The target was a HigA2-like helix-turn-helix domain-containing protein from Pseudomonadota: MSVEHITPAGGNIFADLGFAPEEAANLLVRAQLMRELSSILKTRFSTQEEAATALDVSQARISDLYRGKIGRFTVDMLINLLSRVGRSVEVHIKAAA

The starting binder was a nanobody, numbered here sequentially along its chain: QVQLAESGGGLVQAGGSLRLSCAASGRTDDLNVMGWFRQAPGKERDFVAGILLDDGSTYYADSVKGRFTITRDNYKNTLYLQMDSLKPEDTAVYYCKGVRINIPTGTFSSVWGQGTLVTVSS

Modelled complex:
Amino acid sequence: MSVEHITPAGGNIFADLGFAPEEAANLLVRAQLMRELSSILKTRFSTQEEAATALDVSQARISDLYRGKIGRFTVDMLINLLSRVGRSVEVHIKAAA
Amino acid sequence: QVQLAESGGGLVQAGGSLRLSCAASGRTDDLNVMGWFRQAPGKERDFVAGILLDDGSTYYADSVKGRFTITRDNYKNTLYLQMDSLKPEDTAVYYCKGVRINIPTGTFSSVWGQGTLVTVSS
């Protein structure tokens, strides 16, 4: 039985896993967008097939989203998919720590 | 459950090569990231190399770039670390790590192997 380790809200799990700062920053934004999209789709649709039809993508794409296959998504793709479900993305840029 | 078993460590002279293996068993199809870490005596466990399993993208610590190569054999569920041009500073216990990232909840589950000792003599 694996023990689930919960990452604190203020951290970057990819940096904790040893990714370079640029990649960790990109992956964190990607993960956040995937989380939002997943939440919307699971609220609106009963099945992955219904979600896929609504977004005009394959069911495999929805499965990848729900399973956290982060390398199969880009920020560009996620912004587009969020737009299809009525969400716009606001960008706020801060100085790097 | 996922279980990881490292092998391939040993004693090697500086300038030599070793290949470490990490055999993954159990429910391995849900893993998102795998990687290698090392812990030298008296030091914290440091990142060495990682691979994002869904697209094969690889990442390396600066201290090993150009000398170490991480690869994966999907048929055998085995992660490898090819270590070339070894230096005494590479002496450490090397650990394999597997991670599942649960995007909807923002959590992750991880598992470590038991470690394999690499000693690089001058």

The site combined helical and loop regions of the target with a strand near its N terminus. The binder's CDR1 and CDR2 met the loop from Gly68 to Arg72, and CDR2 also lay against Phe19. CDR3 reached the strand around His5 and the helical residues Ile13, Phe14, Leu17 and Ala31. All structures and effects described here were computed from predicted interfaces, and none was measured. Each mutant was made from, and compared with, the best design so far, termed the reference.

## Alanine at 108

With alanine in place of Phe108 in CDR3, the mutant ranked level with the reference and was not kept. Phenylalanine had lain against the target's His5, Thr7 and Ile13, with a backbone hydrogen bond to His5. Alanine retained only the Ile13 contact, so the ring appeared dispensable in this setting.

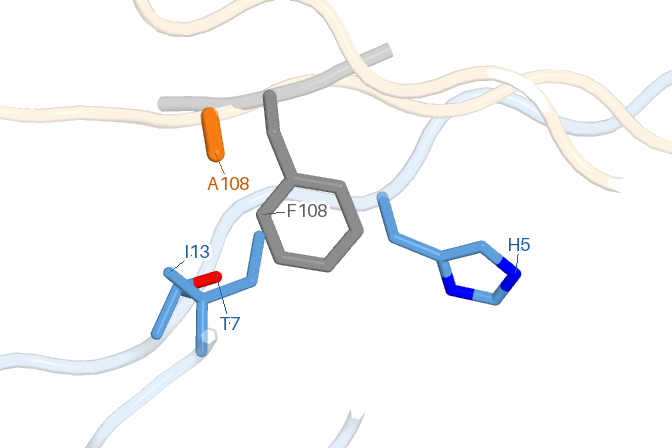
Alanine in place of Phe108 near His5, Thr7 and Ile13, with the old side chain gray, the new one orange and target residues blue. The close-ups each come from a single predicted structure, whose polar contacts are dashed; the text follows the consensus of the predictions, so the two can differ.

## Asparagine at 55

Asparagine in place of Asp55 in CDR2 was predicted to improve binding, and this mutant became the reference. Aspartate had simply rested against the target's Gly71, whereas asparagine also hydrogen-bonded to its backbone. An amide can donate a hydrogen bond where a carboxylate cannot, which may explain the gain. The binder also acquired a salt bridge from Asp30 to the target's Arg67 and a backbone hydrogen bond from Asp54 to Arg72.

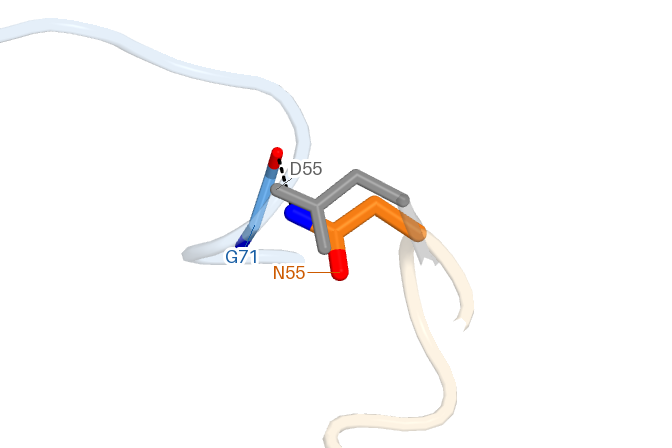
Asparagine in place of Asp55, beside the target's Gly71.

## Positions 103, 109 and 110

A CDR3 mutant with histidine in place of Ile103, histidine in place of Ser109 and glutamine in place of Ser110 ranked far lower. It could not be placed reliably on the target. In the reference, Ile103 had sat against the target's Ala31, Met34, Arg35 and Gly68, Ser109 had touched Glu4, and Ser110 had paired with the His5 backbone. Polar histidine may have suited the largely nonpolar patch poorly, but the changes were not separated.

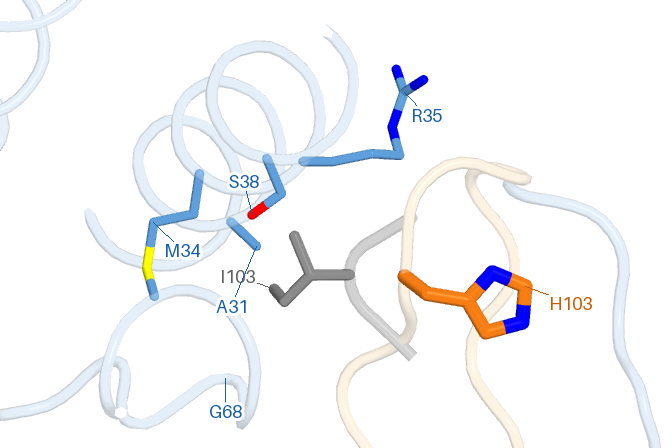
Histidine in place of Ile103, with the target's Ala31, Met34, Arg35, Ser38 and Gly68.

## Glutamine at 54

Glutamine in place of Asp54 in CDR2 was predicted to impair binding. Aspartate had hydrogen-bonded to the backbone of the target's Ile70 and Gly71, while its own backbone bonded to Arg72. Glutamine stayed against the loop without these bonds, probably because a longer, neutral side chain fitted less well than a short carboxylate.

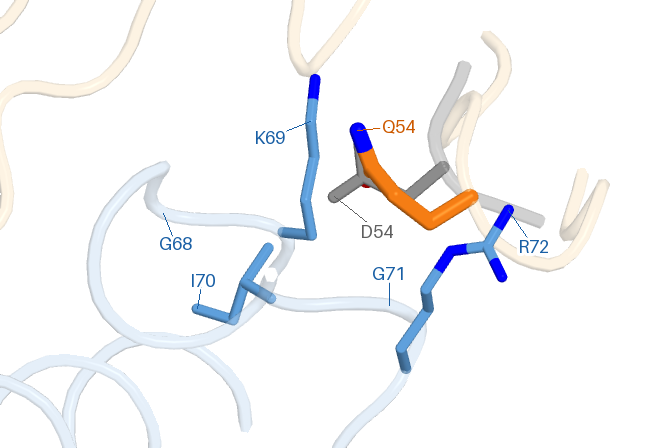
Glutamine in place of Asp54, at the target loop from Gly68 to Arg72.

## Positions 54, 59 and 107

Combining glutamate in place of Asp54, valine in place of Tyr59 and glutamine in place of Thr107 gave a much lower ranking. No dependable binding arrangement emerged. In CDR2, Asp54 had held the target's Ile70–Gly71 backbone, and Tyr59 had bonded to the Leu17 backbone while covering Gly18 and Phe19. Thr107 in CDR3 had lacked a stable partner, making the CDR2 changes the likelier cause.

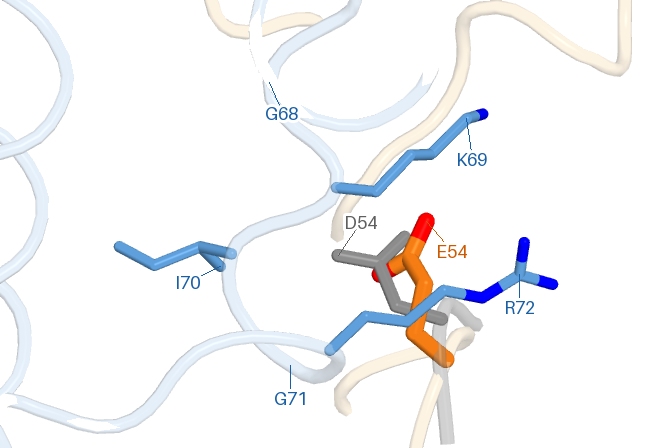
Glutamate in place of Asp54, with target residues Gly68 to Arg72.

## Asparagine at 104

The ranking was essentially unchanged by asparagine in place of Pro104 in CDR3, and the reference stood. Proline had only grazed the target's Arg35 and Lys42. Asparagine made a backbone hydrogen bond to Arg35, and the binder's Phe108 and Ser110 paired with the target backbone at His5 and Val3. These additions brought no net predicted benefit.

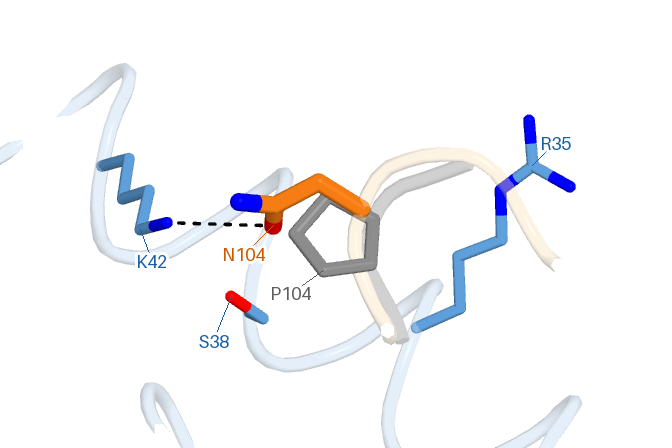
Asparagine in place of Pro104, near the target's Arg35, Ser38 and Lys42.

## Leucine at 101

The mutant with leucine in place of Ile101 in CDR3 ranked higher and became the reference. Both side chains contacted the target's Phe14, although leucine, branching farther from the backbone, may have fitted better. The binder's Phe108 and Ser110 again paired with the target strand. Since that pairing had not helped the preceding mutant, the contacts left the gain largely unexplained.

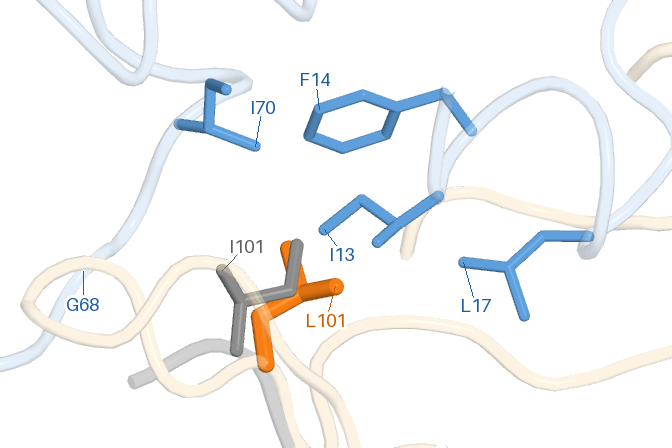
Leucine in place of Ile101, among the target's Ile13, Phe14, Leu17, Gly68 and Ile70.

## Aspartate at 109

Aspartate in place of Ser109 in CDR3 left predicted binding about the same and was not retained. Serine had brushed the target strand from Ser2 to His5. Aspartate hydrogen-bonded to His5, but the binder's Phe108 and Ser110 lost their backbone pairing, suggesting an even exchange of contacts.

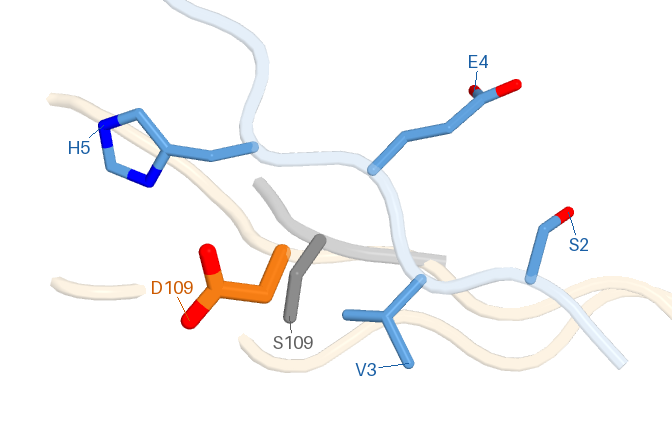
Aspartate in place of Ser109, alongside the target's Ser2, Val3, Glu4 and His5.

## Glutamine at 54 with Leu101

Glutamine in place of Asp54, now on the reference containing Leu101, ranked far lower. It again touched the target's Lys69, Gly71 and Arg72 without the hydrogen bonds that aspartate had made to this loop. A new backbone bond from the binder's Ile103 to the target's Arg35 evidently did not compensate.

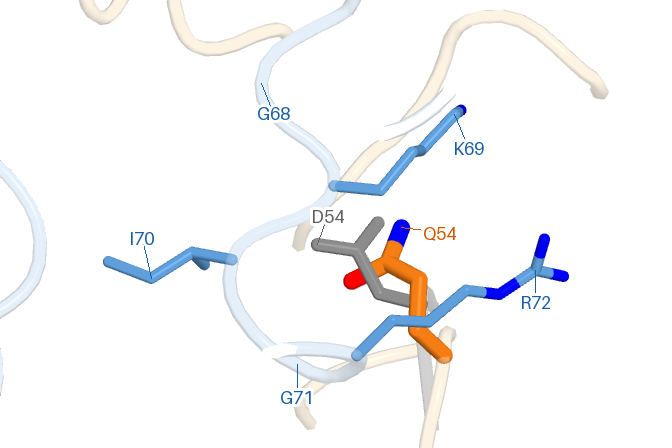
Glutamine in place of Asp54, beside target residues Gly68 to Arg72.

## Glutamate at 59

A large loss of binding was predicted for glutamate in place of Tyr59 in CDR2. Glutamate touched the target's Phe19 but lost tyrosine's contact with Gly18 and its hydrogen bond to the Leu17 backbone. The binder shifted, giving up its bonds from Asp54 and Phe108 to the target's Arg72 and His5. A carboxylate was probably a poor substitute for a ring that both covered the surface and donated a hydrogen bond.

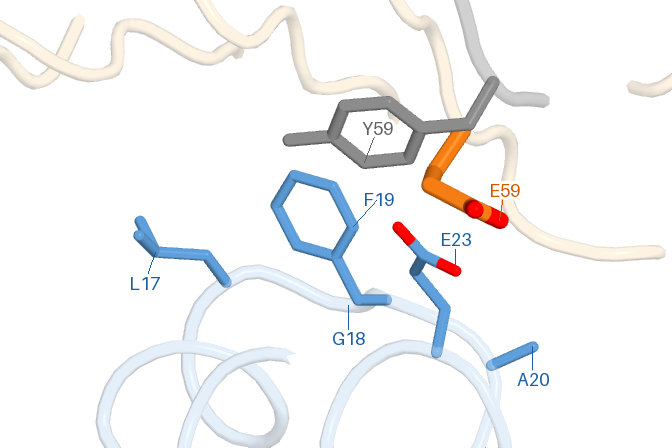
Glutamate in place of Tyr59, with the target's Leu17, Gly18, Phe19, Ala20 and Glu23.

## Positions 59, 101 and 104

Valine in place of Tyr59, phenylalanine in place of Leu101 and leucine in place of Pro104 together ranked alongside the reference, which was kept. The binder adopted a shifted position, with Val59 against the target's Gly18 and Phe19 but lacking the bond to Leu17. Phe101 met Ala31, Gly68 and Ile70 instead of Phe14, and Leu104 reached Lys42. New packing by CDR3 may have offset a loss in CDR2.

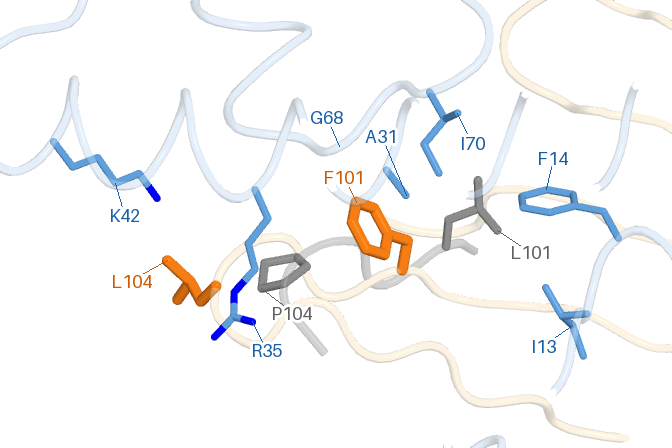
Phenylalanine in place of Leu101 and leucine in place of Pro104, with the target's Ile13, Phe14, Ala31, Arg35, Lys42, Gly68 and Ile70.

## Leucine at 107

Leucine in place of Thr107 in CDR3 lowered the ranking. Both residues contacted the target's Ile6, but in this reference threonine also hydrogen-bonded to Glu4. Leucine has no hydroxyl to offer that acidic neighbour, which probably accounted for the loss.

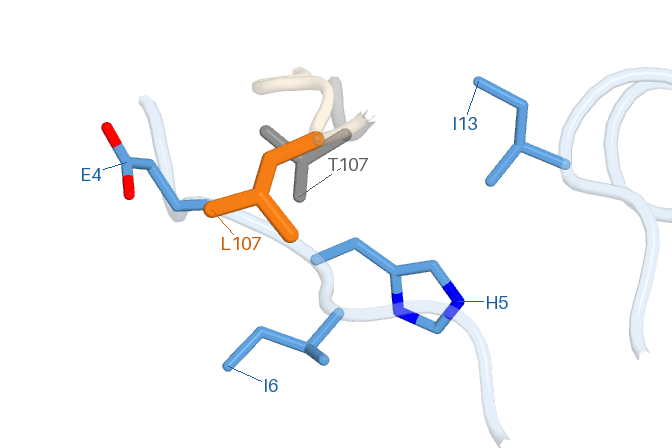
Leucine in place of Thr107, near the target's Glu4, His5, Ile6 and Ile13.

## Valine at 59

On its own, valine in place of Tyr59 was predicted to impair binding severely. The small side chain kept the contact with the target's Phe19 but reached neither Gly18 nor the Leu17 backbone. This suggested that the accompanying changes at 101 and 104 had masked its cost in the earlier combination.

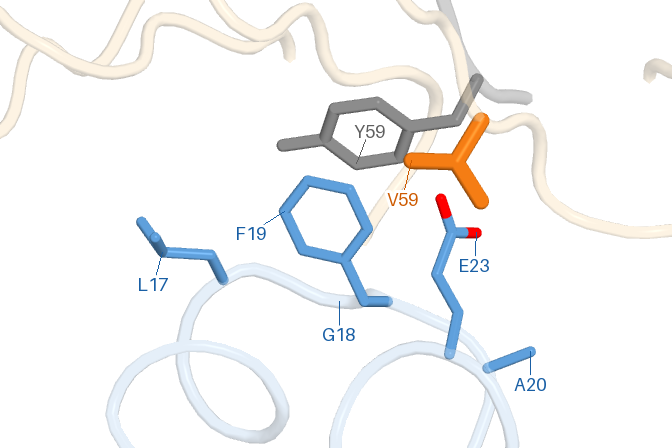
Valine in place of Tyr59, by the target's Leu17, Gly18, Phe19, Ala20 and Glu23.

## Threonine at 54

The mutant carrying threonine in place of Asp54 ranked far below the reference. Threonine preserved a hydrogen bond to the target's Gly71 backbone but not those to Ile70 and Arg72, and the binder's Asn55 lost its own bond to Gly71. A short polar side chain thus seemed insufficient without the carboxylate.

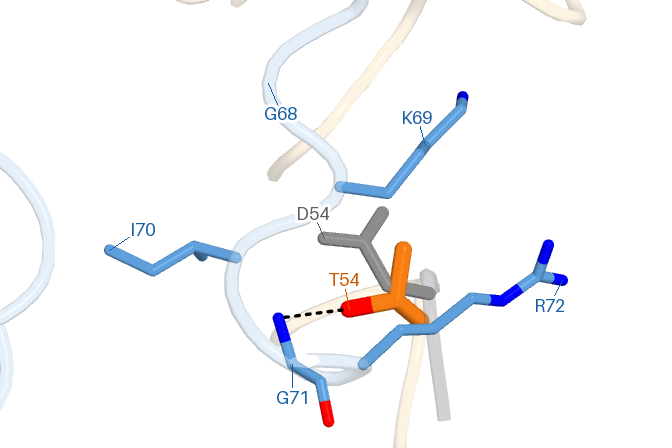
Threonine in place of Asp54, against the target loop from Gly68 to Arg72.

## Leucine at 32

With leucine in place of Asn32 in CDR1, the ranking fell sharply. Asparagine had hydrogen-bonded to the backbone of the target's Gly68, which a hydrocarbon side chain cannot do. The mutant's position on the target was uncertain, so loss of that bond remained only a plausible cause.

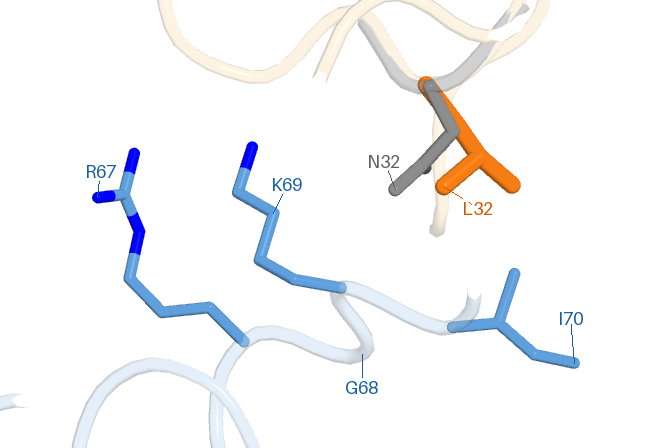
Leucine in place of Asn32, overlaid on the reference pose, with the target's Arg67, Gly68, Lys69 and Ile70.

## Isoleucine at 106

Isoleucine in place of Gly106 in CDR3 was predicted to improve binding and was carried forward. Glycine had scarcely reached the target's Ile13 and Arg35, whereas isoleucine settled against both and against Gln32. It probably filled vacant space beside these helices, outweighing a lost contact between the binder's Thr107 and the target's Ile6.

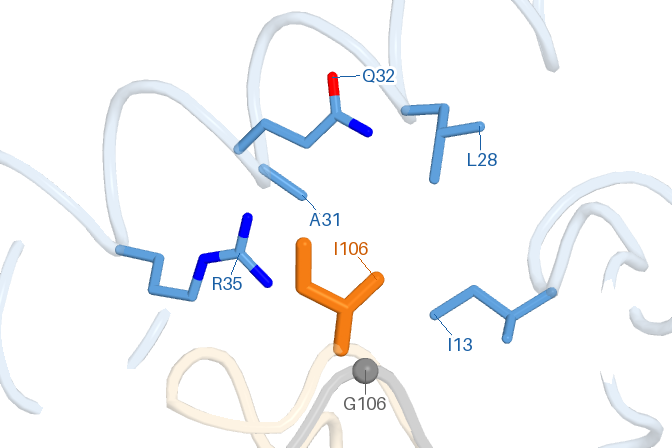
Isoleucine in place of Gly106, among the target's Ile13, Leu28, Ala31, Gln32 and Arg35.

## Glutamate at 59 with Ile106

On the reference containing Ile106, glutamate in place of Tyr59 ranked much lower. It made only marginal contact with the target's Gly18, Phe19 and Ala20, and the bond to Leu17 was absent. The added CDR3 packing apparently could not make up for the tyrosine.

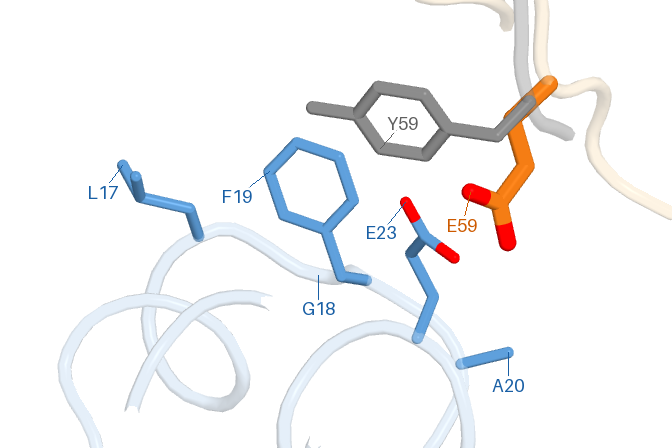
Glutamate in place of Tyr59, near target residues Leu17 to Ala20 and Glu23.

## Positions 52, 57 and 109

A mutant with isoleucine in place of Leu52, tyrosine in place of Ser57 and aspartate in place of Ser109 ranked higher and became the reference. In CDR2, residue 52 exchanged the target's Ile70 and Gly71 for Phe19. Tyr57 lay against Phe19 and Glu23 and hydrogen-bonded to the latter, where serine had made no lasting contact. Asp109, previously neutral in effect, sat near the like charge of the target's Glu4. The CDR2 pair was therefore the likelier source of the gain, although neither change was tested alone.

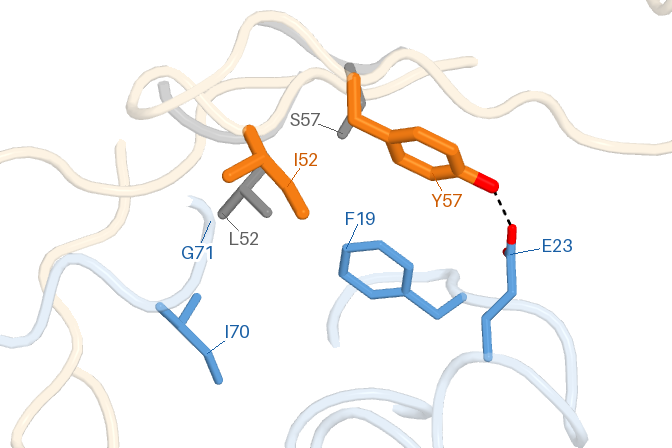
Isoleucine in place of Leu52 and tyrosine in place of Ser57, with the target's Phe19, Glu23, Ile70 and Gly71.

## Methionine at 59

Methionine in place of Tyr59 was predicted to impair binding greatly. It touched the target's Phe19 but lost Gly18 and the Leu17 hydrogen bond. The binder's Asp30, Asp54 and Tyr57 also lost their polar links to the target's Arg67, Arg72 and Glu23, respectively. A long nonpolar chain seemed unable to replace the ring and hydroxyl.

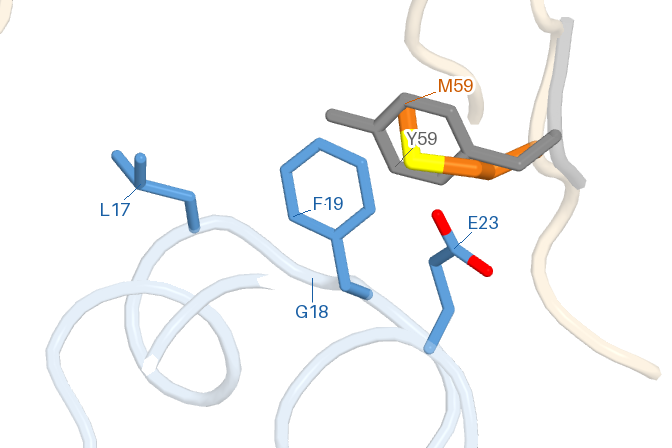
Methionine in place of Tyr59, with the target's Leu17, Gly18, Phe19 and Glu23.

## The resulting design

The best design carried Ile52, Asn55, Tyr57, Leu101, Ile106 and Asp109. It ranked far higher than the starting nanobody, and its interface was predicted with confidence.

Its sequence was: QVQLAESGGGLVQAGGSLRLSCAASGRTDDLNVMGWFRQAPGKERDFVAGIILDNGYTYYADSVKGRFTITRDNYKNTLYLQMDSLKPEDTAVYYCKGVRLNIPTITFDSVWGQGTLVTVSS

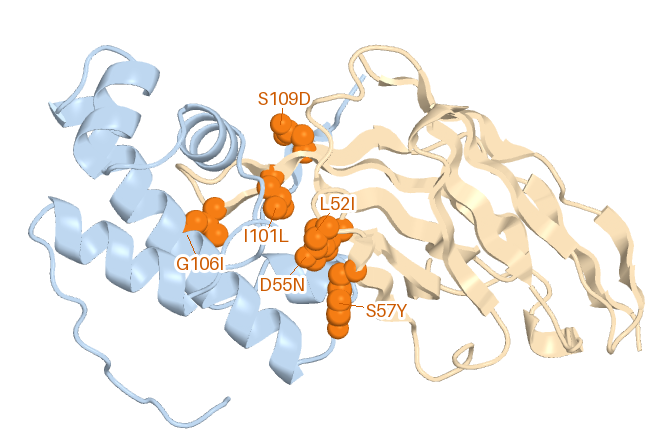
The whole final complex, with the target pale blue, the binder pale orange and side chains differing from the start as orange spheres.

The predictions favored polar partners for the backbone of the target's Gly68–Arg72 loop: asparagine at binder position 32, aspartate at 54 and asparagine at 55, accompanied by a salt bridge from Asp30 to the target's Arg67. Around the target's Leu17, Gly18 and Phe19, they favored tyrosine at 59, offering both a ring and a hydroxyl. Ile52 and Tyr57 extended this contact over Phe19 and Glu23, though they were supported only in combination. The target's helical surface suited aliphatic CDR3 residues, with Leu101 on Phe14, Ile103 on Ala31 and Met34, and Ile106 between Ile13, Gln32 and Arg35. Positions 104, 108 and 109 tolerated the changes tried.

The changes to avoid, on these predictions, were glutamine or threonine at 54, glutamate, valine or methionine as lone replacements at 59, and leucine at 32 or 107. Each removed hydrogen bonding to the target, so nonpolar bulk appeared most useful where it filled space without displacing a polar contact.